# Mutations at the interface between a nanobody and a HipA N-terminal domain-containing protein

The starting design was a 124-residue nanobody that sat against loops and neighbouring helices of its target, a HipA N-terminal domain-containing protein from Gammaproteobacteria. All structures and reported effects came from computational prediction of the interface, not from measurement.

Target sequence: MVKQLRVLMNGESVGLFTKEPSGAHSFQYGEDWLNSNKSRPISLSIPLRREPYRGDIVINFFDNLLPDNPQVRDRIVARYGAKTKQPFDLLEKIGRDSVGAITLIPEGEPIPEFKGIIATELSLIK

Starting nanobody sequence: EVQLVESGGGLVQPGGSLRLSCAASGRITNLNALGWYRQAPGKGRELVAGINVRRNSIGYADSVKGRFTISRDNAKNTLYLQMNSLRPEDTAVYYCAFELRRKGGDLYYPTIYWGQGTLVTVSS

Folding the sequences together gives this model.
């Protein structure tokens, strides 16, 4: 079964992070984002393009959102019931509650309506 | 807090060479990646060349492989782009970018700083 997380950057949907039945991971920027005047990459390592990214480039980006310490990752697995320590499985559980620029929302769940309160306050805090 | 200043752009004939520099000032901590992007009129900003610091790897757009070389001076926080065998389609504003890894709660996120750009024009 295919599982997907919608990737938001500063509250705007920029693409989809997909886990395929084979266990393969991919990321694809959304067409609306690519056509936006605000478009910019989620990372310098993942330039803007229409074709999906696959393999280590995807896993490395999403892994970089997680703590480096393996024992911290073990606590996330235990506390939130993640299936594995792989980035998709961890971020599926904790990606909605990030306080940074990147948020991950499971496909099929509503994207929070940002009235600019949280995102605006975070972007204004130095 | 981080400021990037590009230099080295200008007018050059096809087949010519230019070397771009990007000087970073401010506190550079947790550097994740750095690179050069370009934007031609009417087009989106595209990757030209990048260095992934965490993975110690270098990547180039297919359109510039073999002609452009990215490099950095770690001690000076300076990024370079050597552009050889320039073509009219290389005409663009070139931007340098530094990506730092910032902590937010229990997670981390990329923060990308961009320069103001330097114009490269390749014309006979």
């Amino acid at each position: 079964m295919v599982k997907q997380l919608r990737v938001l950057m500063n509250g705007e949907s920029v693409g989809l992070f997909t886990k395929e039945p084979s266990g393969a991971h991919s990321f694809q920027y959304g067409e609306d984002w690519l056509n936006s005047n605000k478009s910019r990459p989620i990372s310098l390592s993942i330039p803007l393009r229409r074709e999906p990214y696959r393999g280590d480039i995807v896993i490395n980006f999403f892994d970089n959102l997680l703590p480096d310490n393996p024992q911290v990752r073990d606590r996330i697995v235990a506390r939130y019931g993640a299936k594995t320590k792989q980035p998709f499985d961890l971020l599926e559980k904790i990606g909605r509650d990030s306080v940074g620029a990147i948020t991950l929302i499971p496909e099929g769940e509503p994207i929070p309506e940002f009235k600019g309160i949280i995102a605006t306050e975070l972007s204004l805090i130095k | 807090e981080v400021q990037l200043v590009e230099s080295g752009g200008g007018l050059v004939q096809p087949g010519g060479s230019l070397r771009l520099s990007c000087a970073a000032s401010g506190r550079i901590t947790n550097l994740n990646a750095l690179g050069w992007y370009r934007q031609a009129p009417g087009k989106g900003r595209e990757l030209v060349a990048g260095i992934n610091v965490r993975r110690n790897s270098i990547g180039y757009a297919d359109s510039v492989k073999g002609r452009f070389t990215i490099s950095r001076d770690n001690a000076k926080n300076t990024l370079y782009l050597q552009m050889n065998s320039l073509r009219p389609e290389d005409t663009a504003v070139y931007y340098c970018a530094f990506e730092l890894r910032r902590k937010g709660g229990d997670l981390y996120y990329p923060t990308i700083y961009w320069g103001q750009g330097t114009l490269v024009t390749v014309s006979s």

Numbering runs sequentially along each chain, without an antibody numbering scheme. The nanobody's Tyr37, Leu47 and Trp114 (framework), Ala33 (CDR1), and Ala97, Glu99 and Ile112 (CDR3) covered the target's Pro41–Pro47 loop. In CDR2, Asn52 hydrogen-bonded to target Ser45, while Arg54 joined Arg101 of CDR3 in engaging target Asn64 and Asp68. Further along CDR3, Tyr108 lay against target Leu65 and Pro67, and Tyr109 against target Gly100 and Ala101.

Each mutant was made from, and compared with, the running best, initially the starting design.

## 1. G104M

The CDR3 mutation G104M scored below the starting design. Gly104 had only grazed target Val99, and although methionine offered more hydrophobic surface, the mutant could not be placed reliably on the target. The contacts did not explain why.

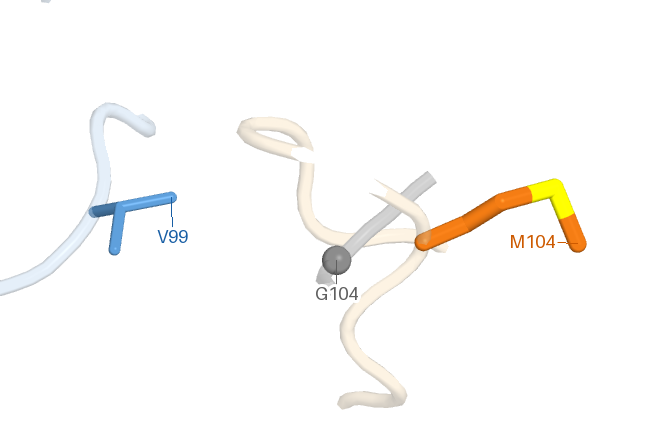
G104M beside target Val99, with the old side chain gray, the new one orange and target residues blue. Each close-up shows one of several predicted models, with close polar atoms joined by dashes; a bond that most other predictions lack is treated as absent in the text.

## 2. N52D and Y109D

Predicted affinity was lower when N52D and Y109D were combined. The pair put negative charges in place of an amide bonded to target Ser45 and a ring resting on target Gly100 and Ala101. No dependable pose emerged, and neither mutation could be blamed individually.

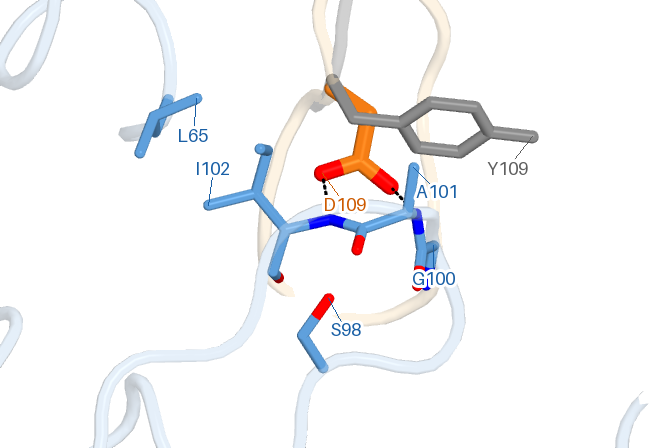
Y109D with target Leu65, Ser98, Gly100, Ala101 and Ile102.

## 3. Y109N

Y109N alone had a negative predicted effect. The binding mode again became uncertain, possibly because, in this background, a small amide could not replace the ring's packing on target Gly100 and Ala101.

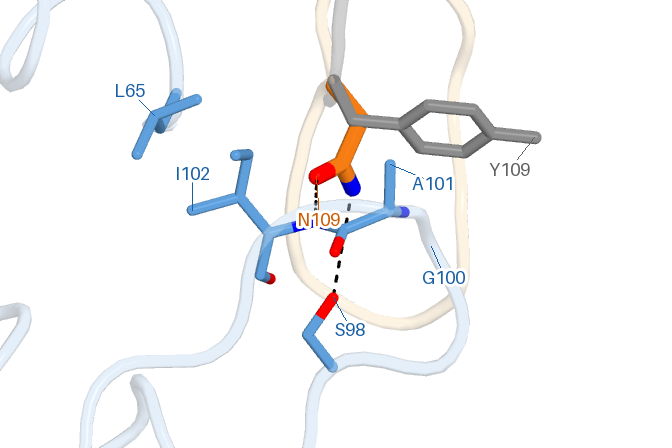
Y109N with target Leu65, Ser98, Gly100, Ala101 and Ile102.

## 4. L107M and Y109D

With L107M and Y109D, the modelled interface improved, and this mutant became the running best. Leu107 had skimmed the target, but in a shifted pose Met107 packed against target Leu65, Leu91, Ile94, Gly95 and Ser98, a largely hydrophobic patch suited to a flexible, nonpolar chain. Asp109 stayed on target Gly100 and Ala101 and added hydrogen bonds to the backbone of Ala101 and Ile102. A ring was therefore dispensable here, although the two contributions could not be separated.

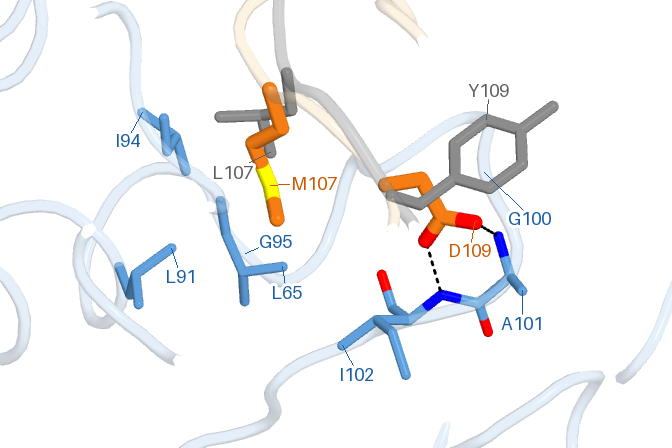
L107M and Y109D with target Leu65, Leu91, Ile94, Gly95, Gly100, Ala101 and Ile102.

## 5. D109T and P110Y

D109T with P110Y scored far below the running best and gave no reliable pose. Asp109 had bonded to the target backbone, and Pro110 had nestled against target Phe61, Leu65 and Ile102. Losing the carboxylate, crowding the site with tyrosine, or both may have been responsible.

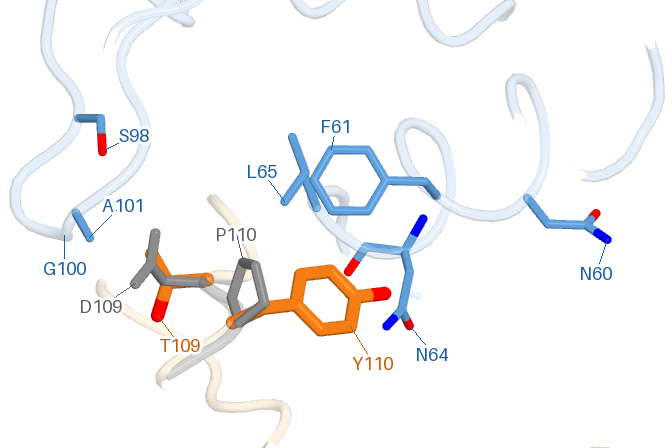
D109T and P110Y, laid onto the earlier pose, with target Asn60, Phe61, Asn64, Leu65, Gly100 and Ala101.

## 6. R101Q

R101Q was predicted to diminish binding sharply. Arg101 had formed a salt bridge with target Asp68 and hydrogen bonds to target Asn64 and the backbone of Asn64 and Leu66. Glutamine, shorter and uncharged, presumably could not sustain this network, and the pose became uncertain.

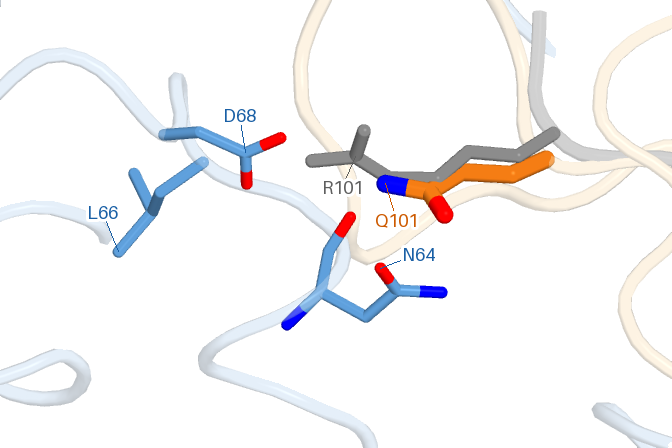
R101Q, laid onto the earlier pose, with target Asn64, Leu66 and Asp68.

## 7. G104M and P110L

G104M with P110L gave a higher predicted affinity, and both were carried forward. Met104 packed on target Val99 and Gly100, which glycine had hardly reached. Leu110 kept proline's contact with target Phe61 and exchanged Leu65 and Ile102 for Asn64. Elsewhere, nanobody Tyr37 gained a hydrogen bond to the backbone of target Leu44, and nanobody Arg45 no longer sat near the like charge of target Arg40. Since G104M alone had scored below the starting design, its value may have depended on the accompanying mutations.

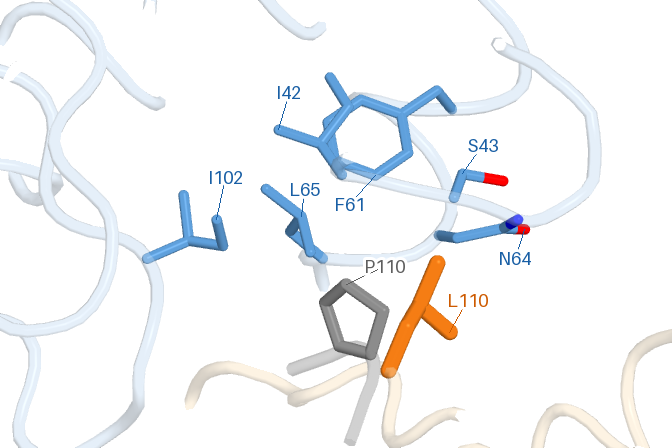
P110L with target Ile42, Ser43, Phe61, Asn64, Leu65 and Ile102.

## 8. A97I and D106K

After A97I and D106K, the modelled interface deteriorated severely. Ile97 touched target Leu44 as alanine had, but nanobody Ile112 and Trp114 lost that residue while Leu47 gained it, suggesting that the extra bulk disturbed the packing. Lys106 reached target Tyr80, whereas aspartate had only brushed target Pro67. Either mutation could have caused the decline.

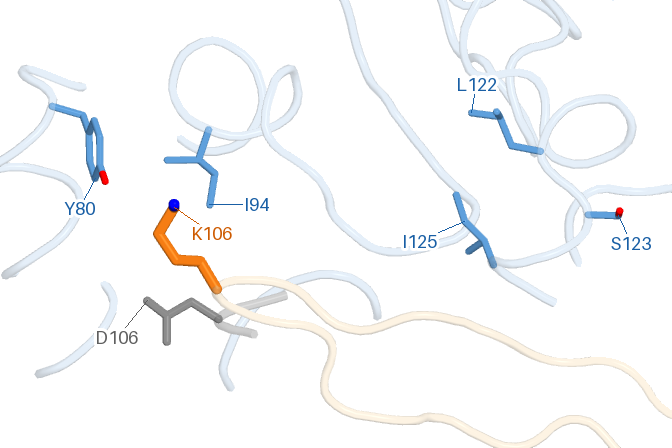
D106K with target Tyr80, Ile94, Leu122, Ser123 and Ile125.

## 9. R54K and M104V

R54K with M104V left predicted affinity essentially unchanged, and neither was kept. Lys54 lost arginine's bonds to target Asn64 and Asp68, and the shorter Val104 retained target Val99 but not Gly100. A new hydrogen bond from nanobody Tyr108 to target Asp68 may have compensated.

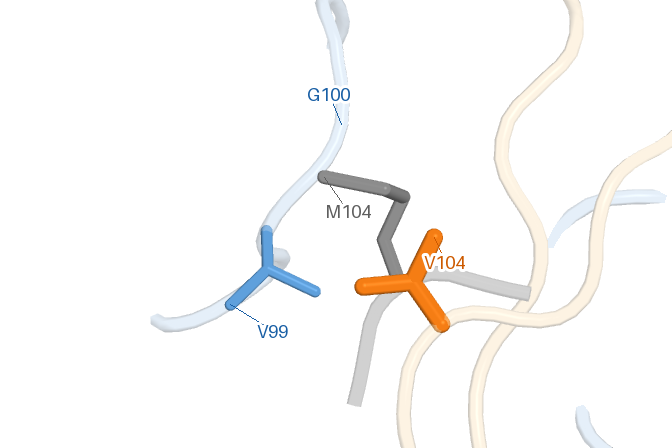
M104V with target Val99 and Gly100.

## 10. L34Y and F98I

L34Y and F98I together had a neutral predicted effect and were not retained. Both positions made only glancing contact with target Leu44 before and after, consistent with a minor role at the interface.

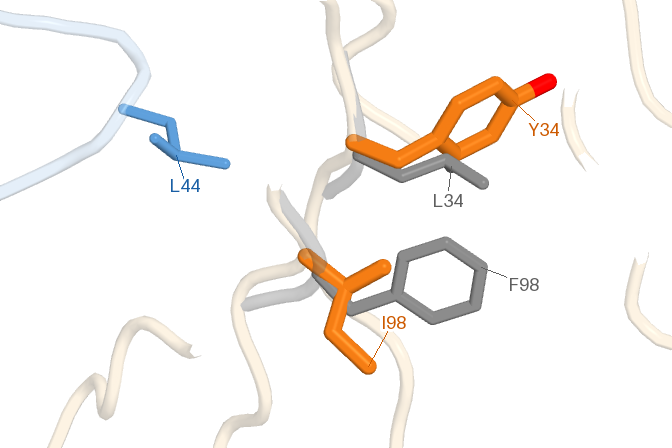
L34Y and F98I with target Leu44.

## 11. A33P and D106N

The mutant carrying A33P and D106N scored far below the running best. Ala33 and Asp106 had made only marginal contact with target Leu44 and Pro67, respectively, so lost contacts hardly explained the absence of a reliable pose. Proline may have distorted the CDR1 backbone, but it was not tested alone.

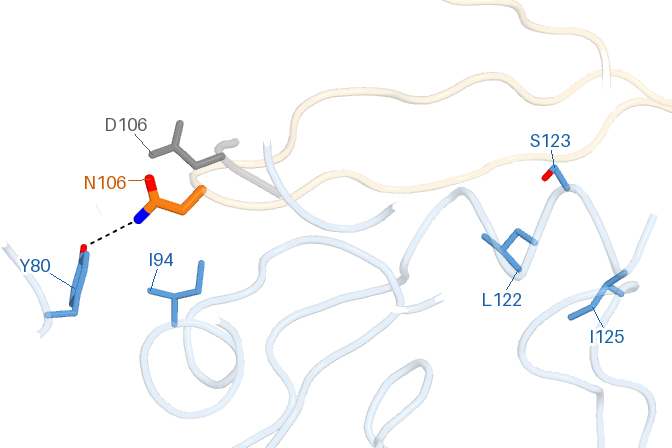
D106N with target Tyr80, Ile94, Leu122, Ser123 and Ile125.

## 12. N52D

N52D by itself was predicted to boost binding and entered the running best. Asn52 had by now almost lost target Ser45, and Asp52 made no consistent target contact. Nearby, nanobody Arg55 gained a hydrogen bond to target Asn64, although Glu99 lost one to target Ser43. The benefit was probably indirect, perhaps through positioning of CDR2, and had not appeared when N52D accompanied Y109D in the starting design.

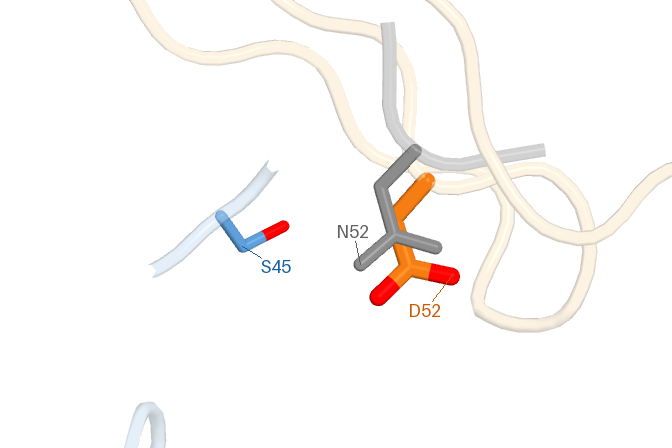
N52D with target Ser45.

## 13. R101Y

The predicted effect of R101Y was strongly negative, and no credible pose remained. A neutral ring could not replace the salt bridge to target Asp68 and seemed ill suited to donating hydrogen bonds to the backbone of both Asn64 and Leu66.

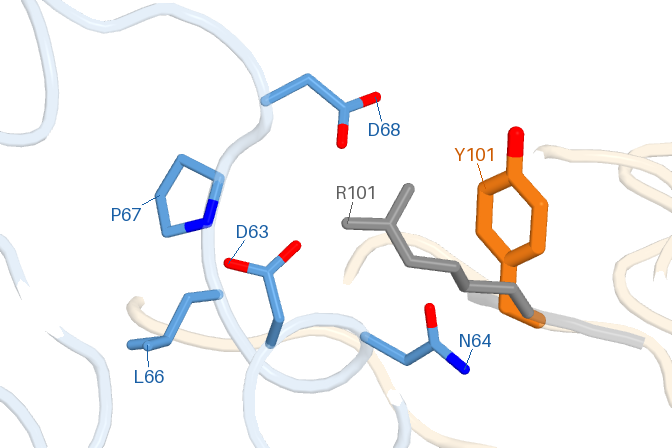
R101Y, laid onto the earlier pose, with target Asp63, Asn64, Leu66, Pro67 and Asp68.

## 14. R101Y and Y108F

Combining R101Y with Y108F also gave a much lower predicted affinity and an unresolved pose. Tyr108 had lain along target Leu65, Leu66 and Pro67, packing that should not require its hydroxyl. Because R101Y alone had caused a large decline, little could be learned about Y108F.

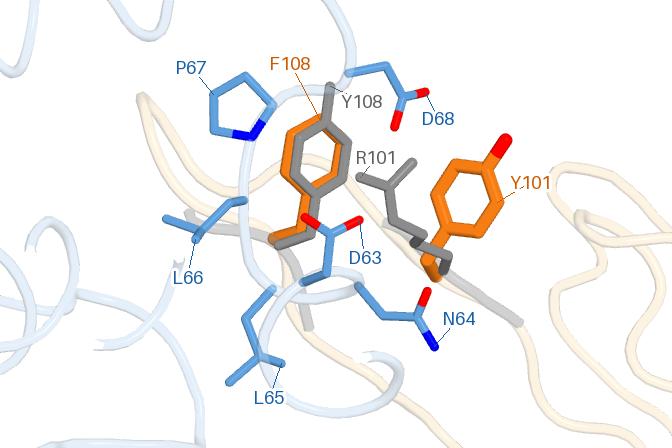
R101Y and Y108F, laid onto the earlier pose, with target residues Asp63 to Asp68.

## 15. R101K

With R101K, the modelled interface deteriorated greatly despite the conserved charge. The pose shifted, leaving Lys101 only grazing target Phe114, and nanobody Arg54 lost its own salt bridge to target Asp68. Together with the glutamine and tyrosine mutants, this suggested that the site needed arginine's guanidinium group, which combines charge with several hydrogen-bond donors.

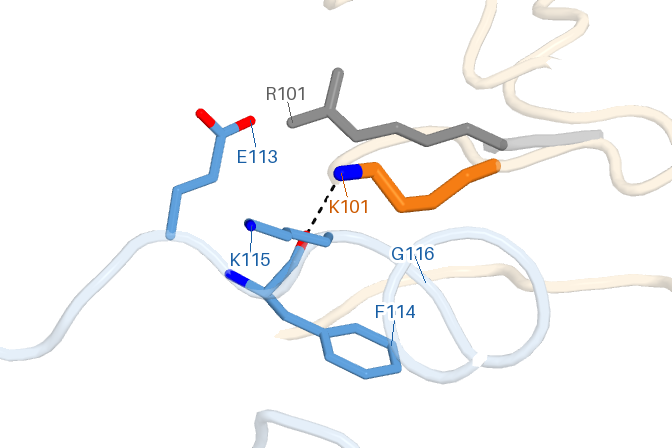
R101K, with the old binder laid onto the new pose, beside target Glu113, Phe114, Lys115 and Gly116.

## 16. D106V and Y108F

D106V with Y108F scored above the running best and replaced it. Phe108 preserved tyrosine's packing on target Leu65, Leu66 and Pro67 and its main-chain hydrogen bond to Leu65. Val106 lightly touched target Pro67, Val72, Ile76 and Ile94, nonpolar neighbours that plausibly suited it better than aspartate. Both mutations removed polar groups near hydrophobic surface, but neither was isolated.

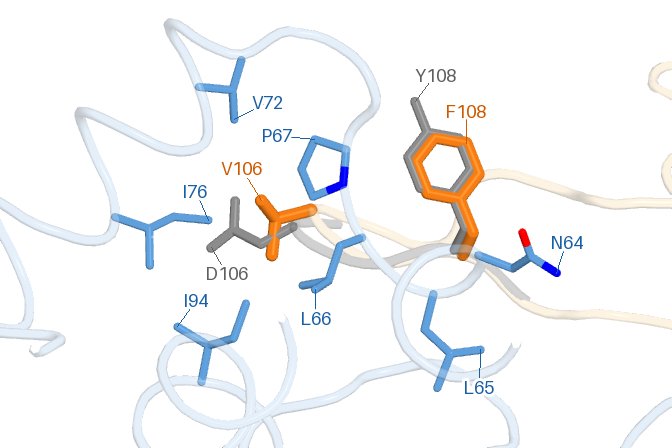
D106V and Y108F with target Asn64, Leu65, Leu66, Pro67, Val72, Ile76 and Ile94.

## The best design and what the target favors

Mutant 16 was the best overall, carrying N52D, G104M, D106V, L107M, Y108F, Y109D and P110L. Its interface was confidently modelled, and it scored far above the starting design.

Final nanobody sequence: EVQLVESGGGLVQPGGSLRLSCAASGRITNLNALGWYRQAPGKGRELVAGIDVRRNSIGYADSVKGRFTISRDNAKNTLYLQMNSLRPEDTAVYYCAFELRRKMGVMFDLTIYWGQGTLVTVSS

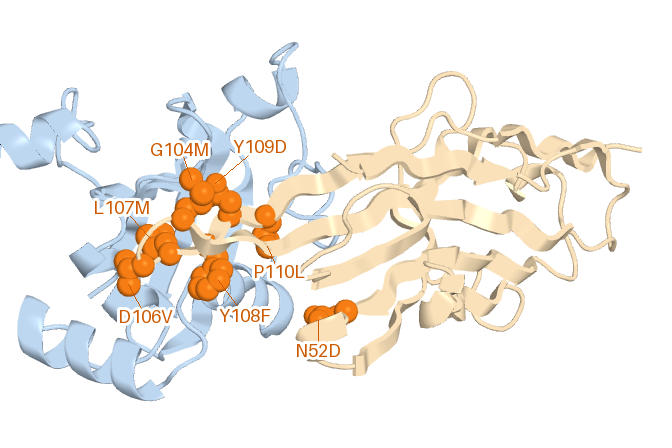
The final complex, with the target pale blue, the nanobody pale orange and side chains differing from the start as orange spheres.

Most clearly, the predictions favored arginine at nanobody position 101, bridging target Asp68 and the backbone of Asn64 and Leu66. Arg54 and Arg55 complemented target Asp63 and Asp68, although Arg54 appeared replaceable in one double mutant.

Around this polar centre, the favored CDR3 side chains were mostly hydrophobic: Met104 on target Val99, Val106 near Pro67, Met107 on Leu91 and Ile94, Phe108 along Leu65–Pro67, and Leu110 on Phe61. Asp109 supplied a hydrogen bond to the backbone of target Ala101, while Asp52 appeared to help indirectly. Nanobody Tyr37, Ala97, Glu99 and Ile112 enclosed target Leu44.

The predictions argued against replacing Arg101, even with lysine. Less certainly, because they were tested only in pairs, they disfavored proline at 33, isoleucine at 97, lysine or asparagine at 106, and threonine at 109 with tyrosine at 110. Several mutations fared differently in different combinations, so these preferences applied to the backgrounds in which they were modelled.